Substitutions in a minibinder against a TusA family sulfurtransferase

The target was a sulfurtransferase TusA family protein from Pseudomonadota.

Target sequence: METLDACGLLCPLPVIRTQDRMRALPPGSLLEVLATDPGVLEDIPAWCRVHGHEVVEAKENNDVVRVVVRKVHQSGANEEGR

Starting binder sequence: SPAARAKRRRLRKILRAIKRLIKAYKAQLRIMLKHAPGDGRLQREAQEVSDFIGELEQARRETRRELANV

Co-folded model of the target and the binder:
Amino acid sequence: METLDACGLLCPLPVIRTQDRMRALPPGSLLEVLATDPGVLEDIPAWCRVHGHEVVEAKENNDVVRVVVRKVHQSGANEEGR
Amino acid sequence: SPAARAKRRRLRKILRAIKRLIKAYKAQLRIMLKHAPGDGRLQREAQEVSDFIGELEQARRETRRELANV
């Protein structure tokens, strides 16, 4: 599972970095996103809804937000191709 | 049909998510642009945010089109 360290970044930068990393991952892959901006708890799930990706976990512990997302291959929604 | 109603509900949910992100990130971009002169890192980050908003706006147009055709 890849980890993206987005701590210290303010929205929308954690979401932009998530998008960039997800583009490089094969379908089915998990990405762990760590952040300190609490807006990430709402914004990454919203972004996943736009692109059809799965939110596996979204929690905040000790001022660190942890969101785990799965890249989902969808017919007609595949960002890398056909 | 039940399938058409389910598709419309899904597309409306996607539209609400897109609208919320665009609104929040346009507000953030305005702040970044106010402080960007003389700050090369902030200028680059503002460009990234601007591009991201543009992608969301395109997704909104496509989703609206798809919803109209259900």

All structures and binding effects reported here, however plausible, were computed and not measured.

Variant p.Lys13Gln showed a predicted gain in affinity over the starting binder. Lys13, in the binder's first helix, had grazed target Arg49, whereas glutamine made no persistent contact, and neighbouring binder Ile14 gained packing against target Val50. Removing a positive charge near an arginine may have relieved repulsion. This candidate became the template, the design on which further substitutions were made and against which they were judged.

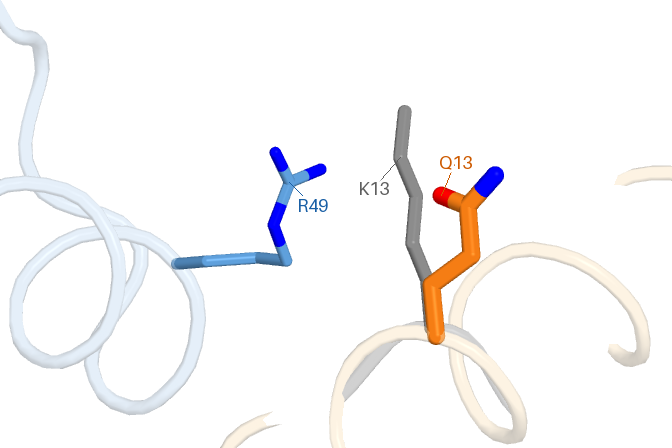
Binder p.Lys13Gln beside target Arg49, with the old side chain in gray, the new one in orange and the target residue in blue. Here and below, any dashes link polar atoms that lie close in one sampled model; some don't hold up in repeat predictions, and the text doesn't count them.

The substitution p.Gln28Tyr greatly weakened predicted binding. Gln28, in the first helix, had lightly touched target loop residues Cys11 and Pro12. Tyrosine lay against target Pro12, Leu13 and Ile16, but the binder shifted. Its Ala24 and Tyr25 gained contacts, while its Ile14, Arg20 and Leu21 lost contacts with target Val50, the Glu42 backbone and Ala46, respectively. The ring was apparently accommodated at the expense of the rest of the helix, and the template was kept.

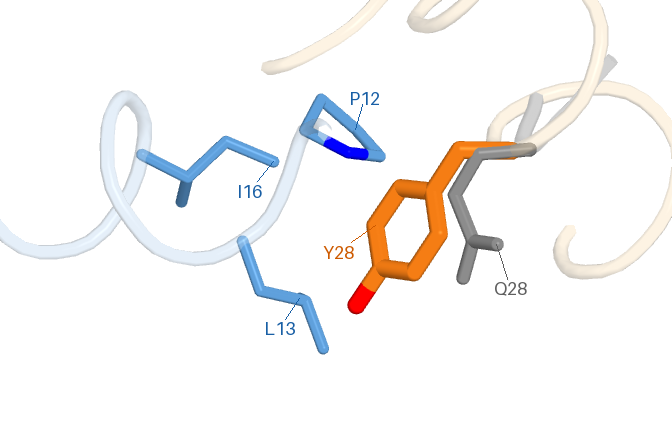
Binder p.Gln28Tyr with target Pro12, Leu13 and Ile16, the old binder superimposed on the new pose.

In the modelled complex, p.Phe52Ile was a strongly affinity-reducing change. Phe52, in the binder's second helix, had nestled among target Pro12, Val15, Ile16, Gln19 and Trp47. With isoleucine, the binder could not be placed reliably. A shorter, branched side chain probably could not span this largely nonpolar patch as the flat ring had, and Phe52 was retained.

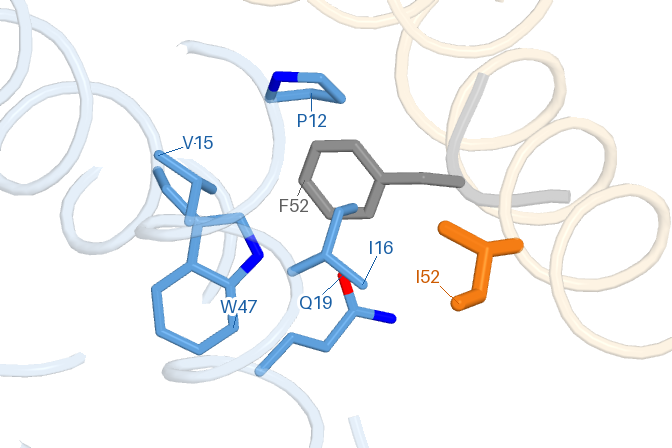
Binder p.Phe52Ile with target Pro12, Val15, Ile16, Gln19 and Trp47.

Predicted binding under p.Leu21Arg was impaired. Leu21, in the first helix, had rested against target Asp43 and Ala46. Arginine kept the Ala46 contact and formed salt bridges with target Glu42 and Asp43, but binder Arg20 lost its own bridges to both acids and its hydrogen bond to the Glu42 backbone. The new arginine seemed merely to take over its neighbour's partners, and it was not adopted.

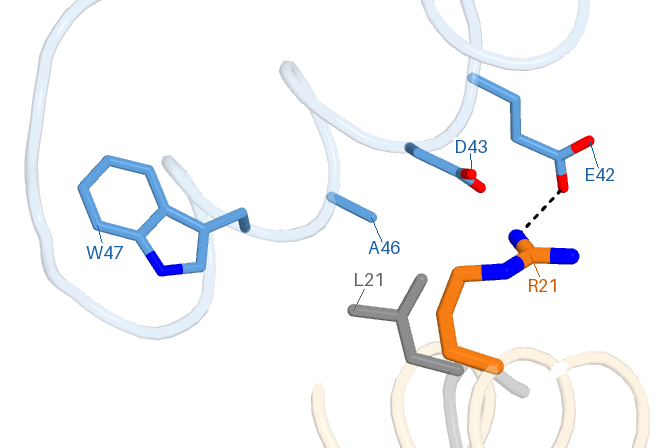
Binder p.Leu21Arg with target Glu42, Asp43, Ala46 and Trp47.

The substitution p.Glu55Met was expected to weaken binding substantially. Glu55, in the second helix, had formed a hydrogen bond with target Gln19 and a salt bridge with target Arg23, whereas methionine only brushed Gln19. Binder Arg20 and Leu21 gained some packing, but binder Ile14 lost target Val50 and binder Phe52 lost target Pro12. An uncharged side chain apparently could not replace the carboxylate at this polar site, so Glu55 stayed.

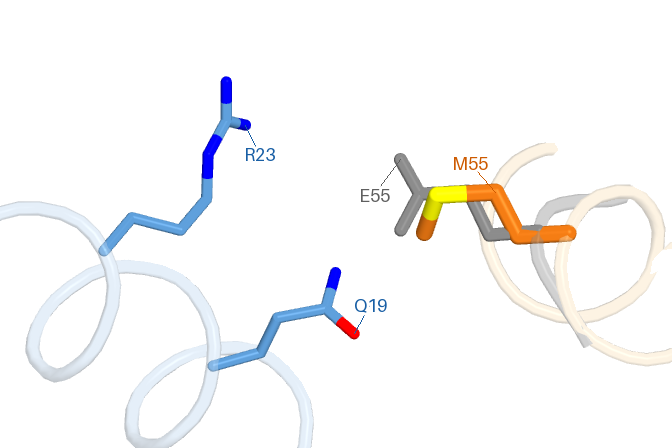
Binder p.Glu55Met with target Gln19 and Arg23.

The binder bearing p.Ile18Leu and p.Ile31Glu was predicted to hold the target better than the template did. Both positions lay in the first helix. Leu18 met target Val50 as isoleucine had, and residue 31 had no lasting target contact in either form, so the contacts did not explain the gain. Leucine and glutamate generally favor helices more than isoleucine does, which may have helped, but neither substitution was tested alone. Both were carried into the new template.

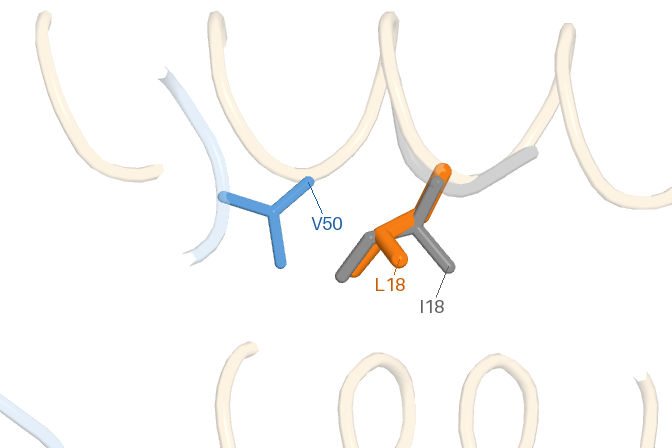
Binder p.Ile18Leu with target Val50.

The variant combining p.Leu21Tyr and p.Val49Met showed a large loss in computed affinity. In the template, Leu21 of the first helix had contacted target Asp43 and Ala46, and Val49 of the second had contacted target Pro12. The candidate yielded no dependable binding arrangement. Enlarging side chains on both helices may have crowded the interface, although this pair could not show how much each contributed. Neither was kept.

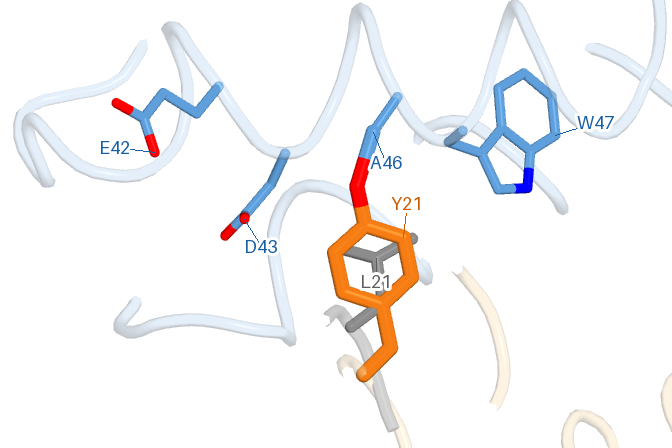
Binder p.Leu21Tyr, from the double substitution, with target Glu42, Asp43, Ala46 and Trp47.

Together, p.Ala17Met and p.Glu48Trp sharply weakened modelled binding. Met17, in the first helix, preserved alanine's contact with target Ala46. In the second helix, Glu48 had formed a salt bridge with target Arg17, while tryptophan lay instead against target Pro12, Val15 and Ile16. Binder Phe52 lost target Pro12, and binder Ile14 and Leu21 lost target Val50 and Ala46, respectively. Tryptophan may have intruded on the patch used by Phe52 while giving up a charge pair, but its effect was not isolated. The template was unchanged.

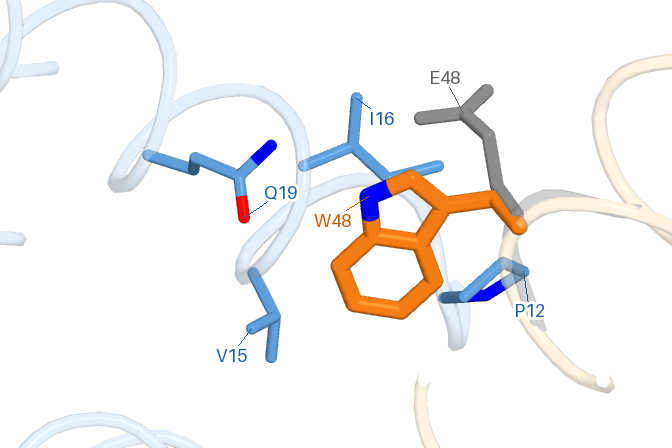
Binder p.Glu48Trp with target Pro12, Val15, Ile16 and Gln19, the old binder superimposed on the new pose.

For the binder in complex with the target, p.Phe52Leu was predicted to be a severely affinity-reducing change. Phenylalanine had reached from target Pro12, Val15, Ile16 and Gln19 across to Trp47, whereas the leucine candidate had no trustworthy placement. Since leucine and isoleucine are both hydrophobic, the site appeared to require the size and shape of the ring as well as its nonpolar character. The candidate was set aside.

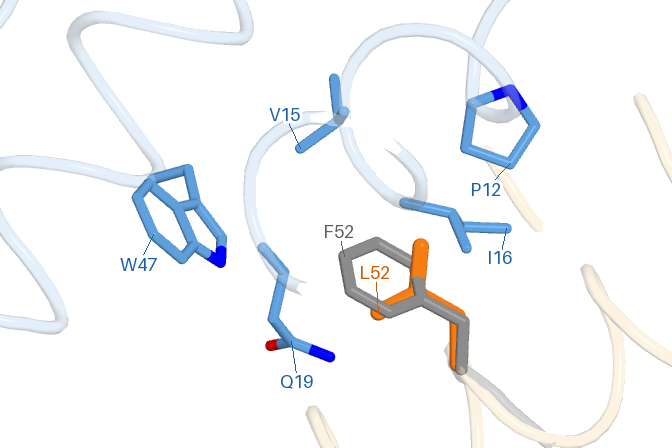
Binder p.Phe52Leu, superimposed on the template's pose, with target Pro12, Val15, Ile16, Gln19 and Trp47.

Computed binding under p.Ala17Pro with p.Phe52Trp was greatly impaired. Binder Ala17 had sat against target Ala46 and binder Phe52 in the nonpolar patch, but no convincing complex emerged once both were replaced. Proline lacks the backbone amide hydrogen that a helix uses and could have distorted the first helix, while tryptophan may have been too large for its site. Either or both could have been responsible, and neither went forward.

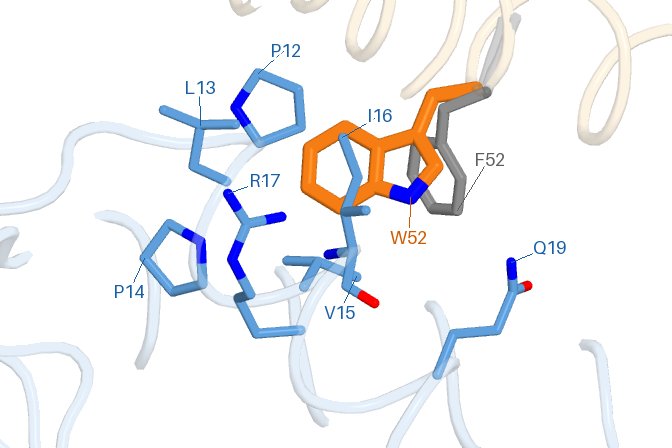
Binder p.Phe52Trp, superimposed on the template's pose, with target Pro12 through Arg17 and Gln19.

On its own, p.Leu21Tyr was expected to weaken binding severely. Tyrosine contacted target Asp43 and Ala46 just as leucine had, yet binder Ala17 lost target Ala46 and binder Ile14 lost target Val50. The bulky, rigid ring may have propped the preceding helical turns away from the target. This substitution could therefore have sufficed for the predicted loss seen alongside p.Val49Met. Leu21 was retained.

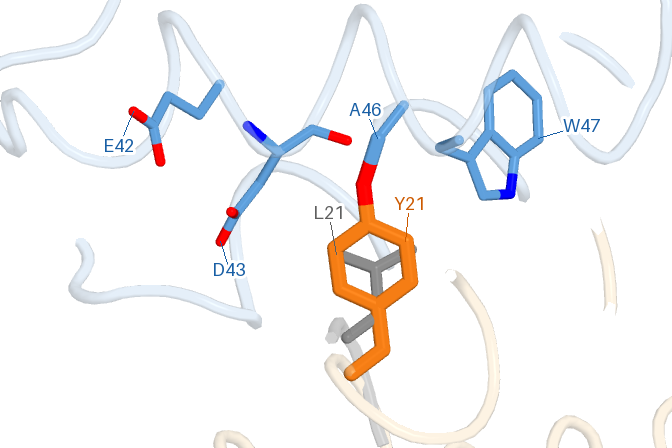
Binder p.Leu21Tyr with target Glu42, Asp43, Ala46 and Trp47.

The binder bearing p.Leu21Glu was predicted to hold the target far less well than the template did. Glutamate gave up leucine's packing against target Asp43 and only skimmed target Ala46 and Trp47. Binder Ile14 and Ala17 again lost their contacts with target Val50 and Ala46, although binder Val49 gained one with target Leu13. A carboxylate was probably repelled by target Asp43 and poorly suited to the nonpolar surface beside it. The template stood.

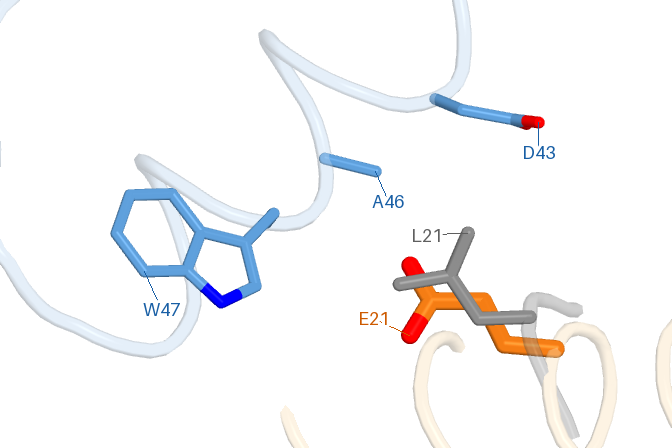
Binder p.Leu21Glu with target Asp43, Ala46 and Trp47.

Variant p.Arg10His showed essentially no change in predicted affinity. Neither arginine nor histidine at this position, early in the binder's first helix, engaged the target consistently. That suggested a site outside the interface, and the template kept Arg10.

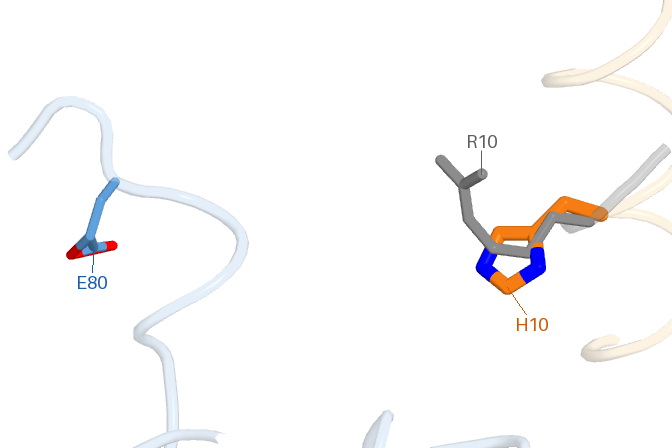
Binder p.Arg10His with target Glu80.

The substitution p.Ala17Asp improved predicted binding. Aspartate preserved alanine's packing against target Ala46 and added a salt bridge with target Arg49. Binder Ile14 also gained a contact with that arginine, while binder Leu21 lost its contact with target Ala46. The short acidic side chain appeared to fit the existing space while reaching a complementary charge, in keeping with the earlier result of removing binder Lys13 near the same arginine. This candidate became the template.

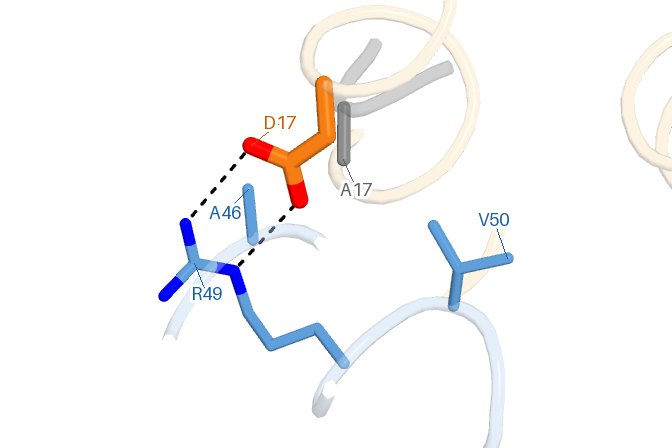
Binder p.Ala17Asp with target Ala46, Arg49 and Val50.

In the modelled complex, p.Arg10Asn was an approximately affinity-neutral change. Asparagine, like the arginine it replaced, formed no stable contact with the target. Together with the histidine result, this implied that binder position 10 needed neither a long side chain nor a positive charge. The substitution was not adopted.

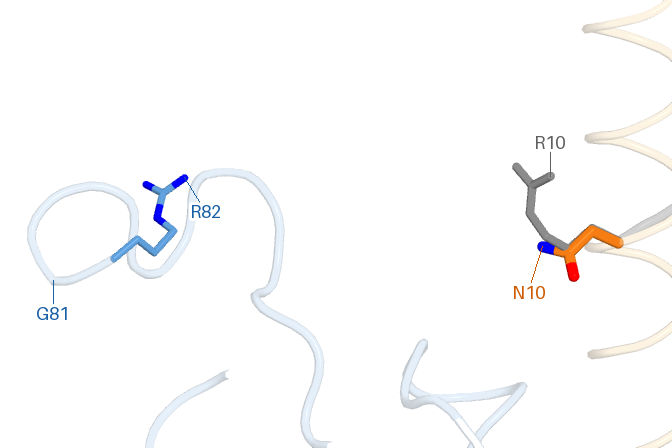
Binder p.Arg10Asn with target Gly81 and Arg82.

Predicted binding under p.Lys7Glu was preserved. Residue 7, near the start of the binder's first helix, had no sustained target contact as either lysine or glutamate. Even a charge reversal seemed to matter little without a steady partner on the target, and the template was left as it was.

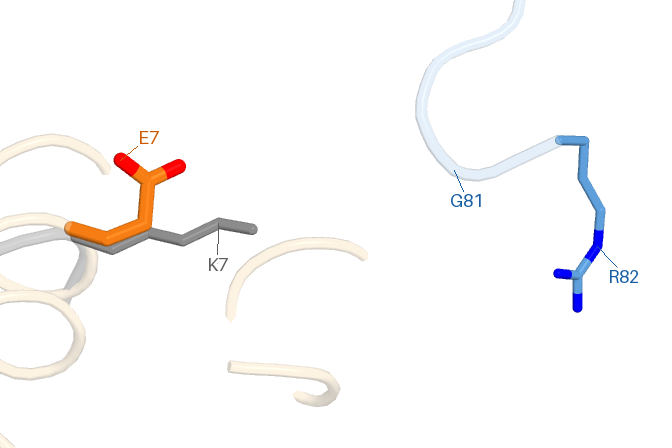
Binder p.Lys7Glu with target Gly81 and Arg82.

The substitution p.Leu21Met was expected to leave binding about the same. Leucine in this template rested against target Asp43, and methionine reached both Asp43 and Ala46, while binder Arg20 lost its hydrogen bond to the backbone of target Glu42. A flexible, nonpolar side chain of similar size was apparently tolerated where arginine, glutamate and tyrosine had not been. Leu21 remained in the template.

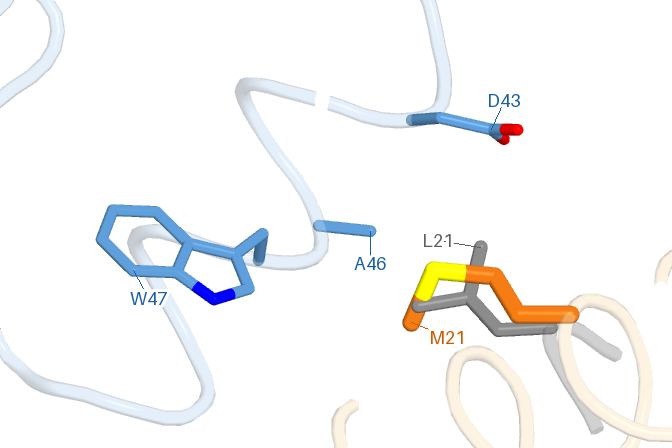
Binder p.Leu21Met with target Asp43, Ala46 and Trp47.

The best design overall carried p.Lys13Gln, p.Ala17Asp, p.Ile18Leu and p.Ile31Glu. It was predicted to bind far better than the starting binder, and its interface was modelled with confidence.

Final binder sequence: SPAARAKRRRLRQILRDLKRLIKAYKAQLREMLKHAPGDGRLQREAQEVSDFIGELEQARRETRRELANV

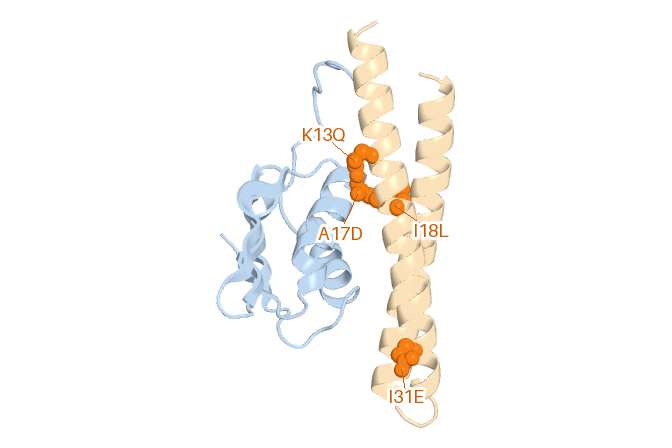
The final complex, with the target in pale blue, the binder in pale orange and the side chains that differ from the start as orange spheres.

The predictions favored a binder with a closely fitted nonpolar centre. On the second helix, this meant phenylalanine at position 52, set among target Pro12, Val15, Ile16, Gln19 and Trp47, with binder Val49 against target Pro12 and binder Glu45 against target Leu13. On the first helix, it meant a medium-sized nonpolar residue, leucine or methionine, at position 21, and aliphatic side chains at positions 14 and 18 against target Val50. Binder Tyr25 lay against target Cys11 and Pro12 and hydrogen-bonded to target Asp43, although alternatives to it were not examined.

Around that centre, the predictions favored charges complementary to the target's. Binder Asp17, Glu48 and Glu55 paired with target Arg49, Arg17 and Arg23, respectively, and binder Arg20 paired with target Glu42 and Asp43. Neutral glutamine was preferred to lysine at binder position 13, while the substitutions at positions 7 and 10 made little difference. The models argued against leucine or isoleucine at binder position 52, a charged residue or tyrosine at 21, tyrosine at 28 and methionine in place of the acid at 55. More generally, they disfavored side chains that won new contacts by displacing those already held elsewhere in the interface.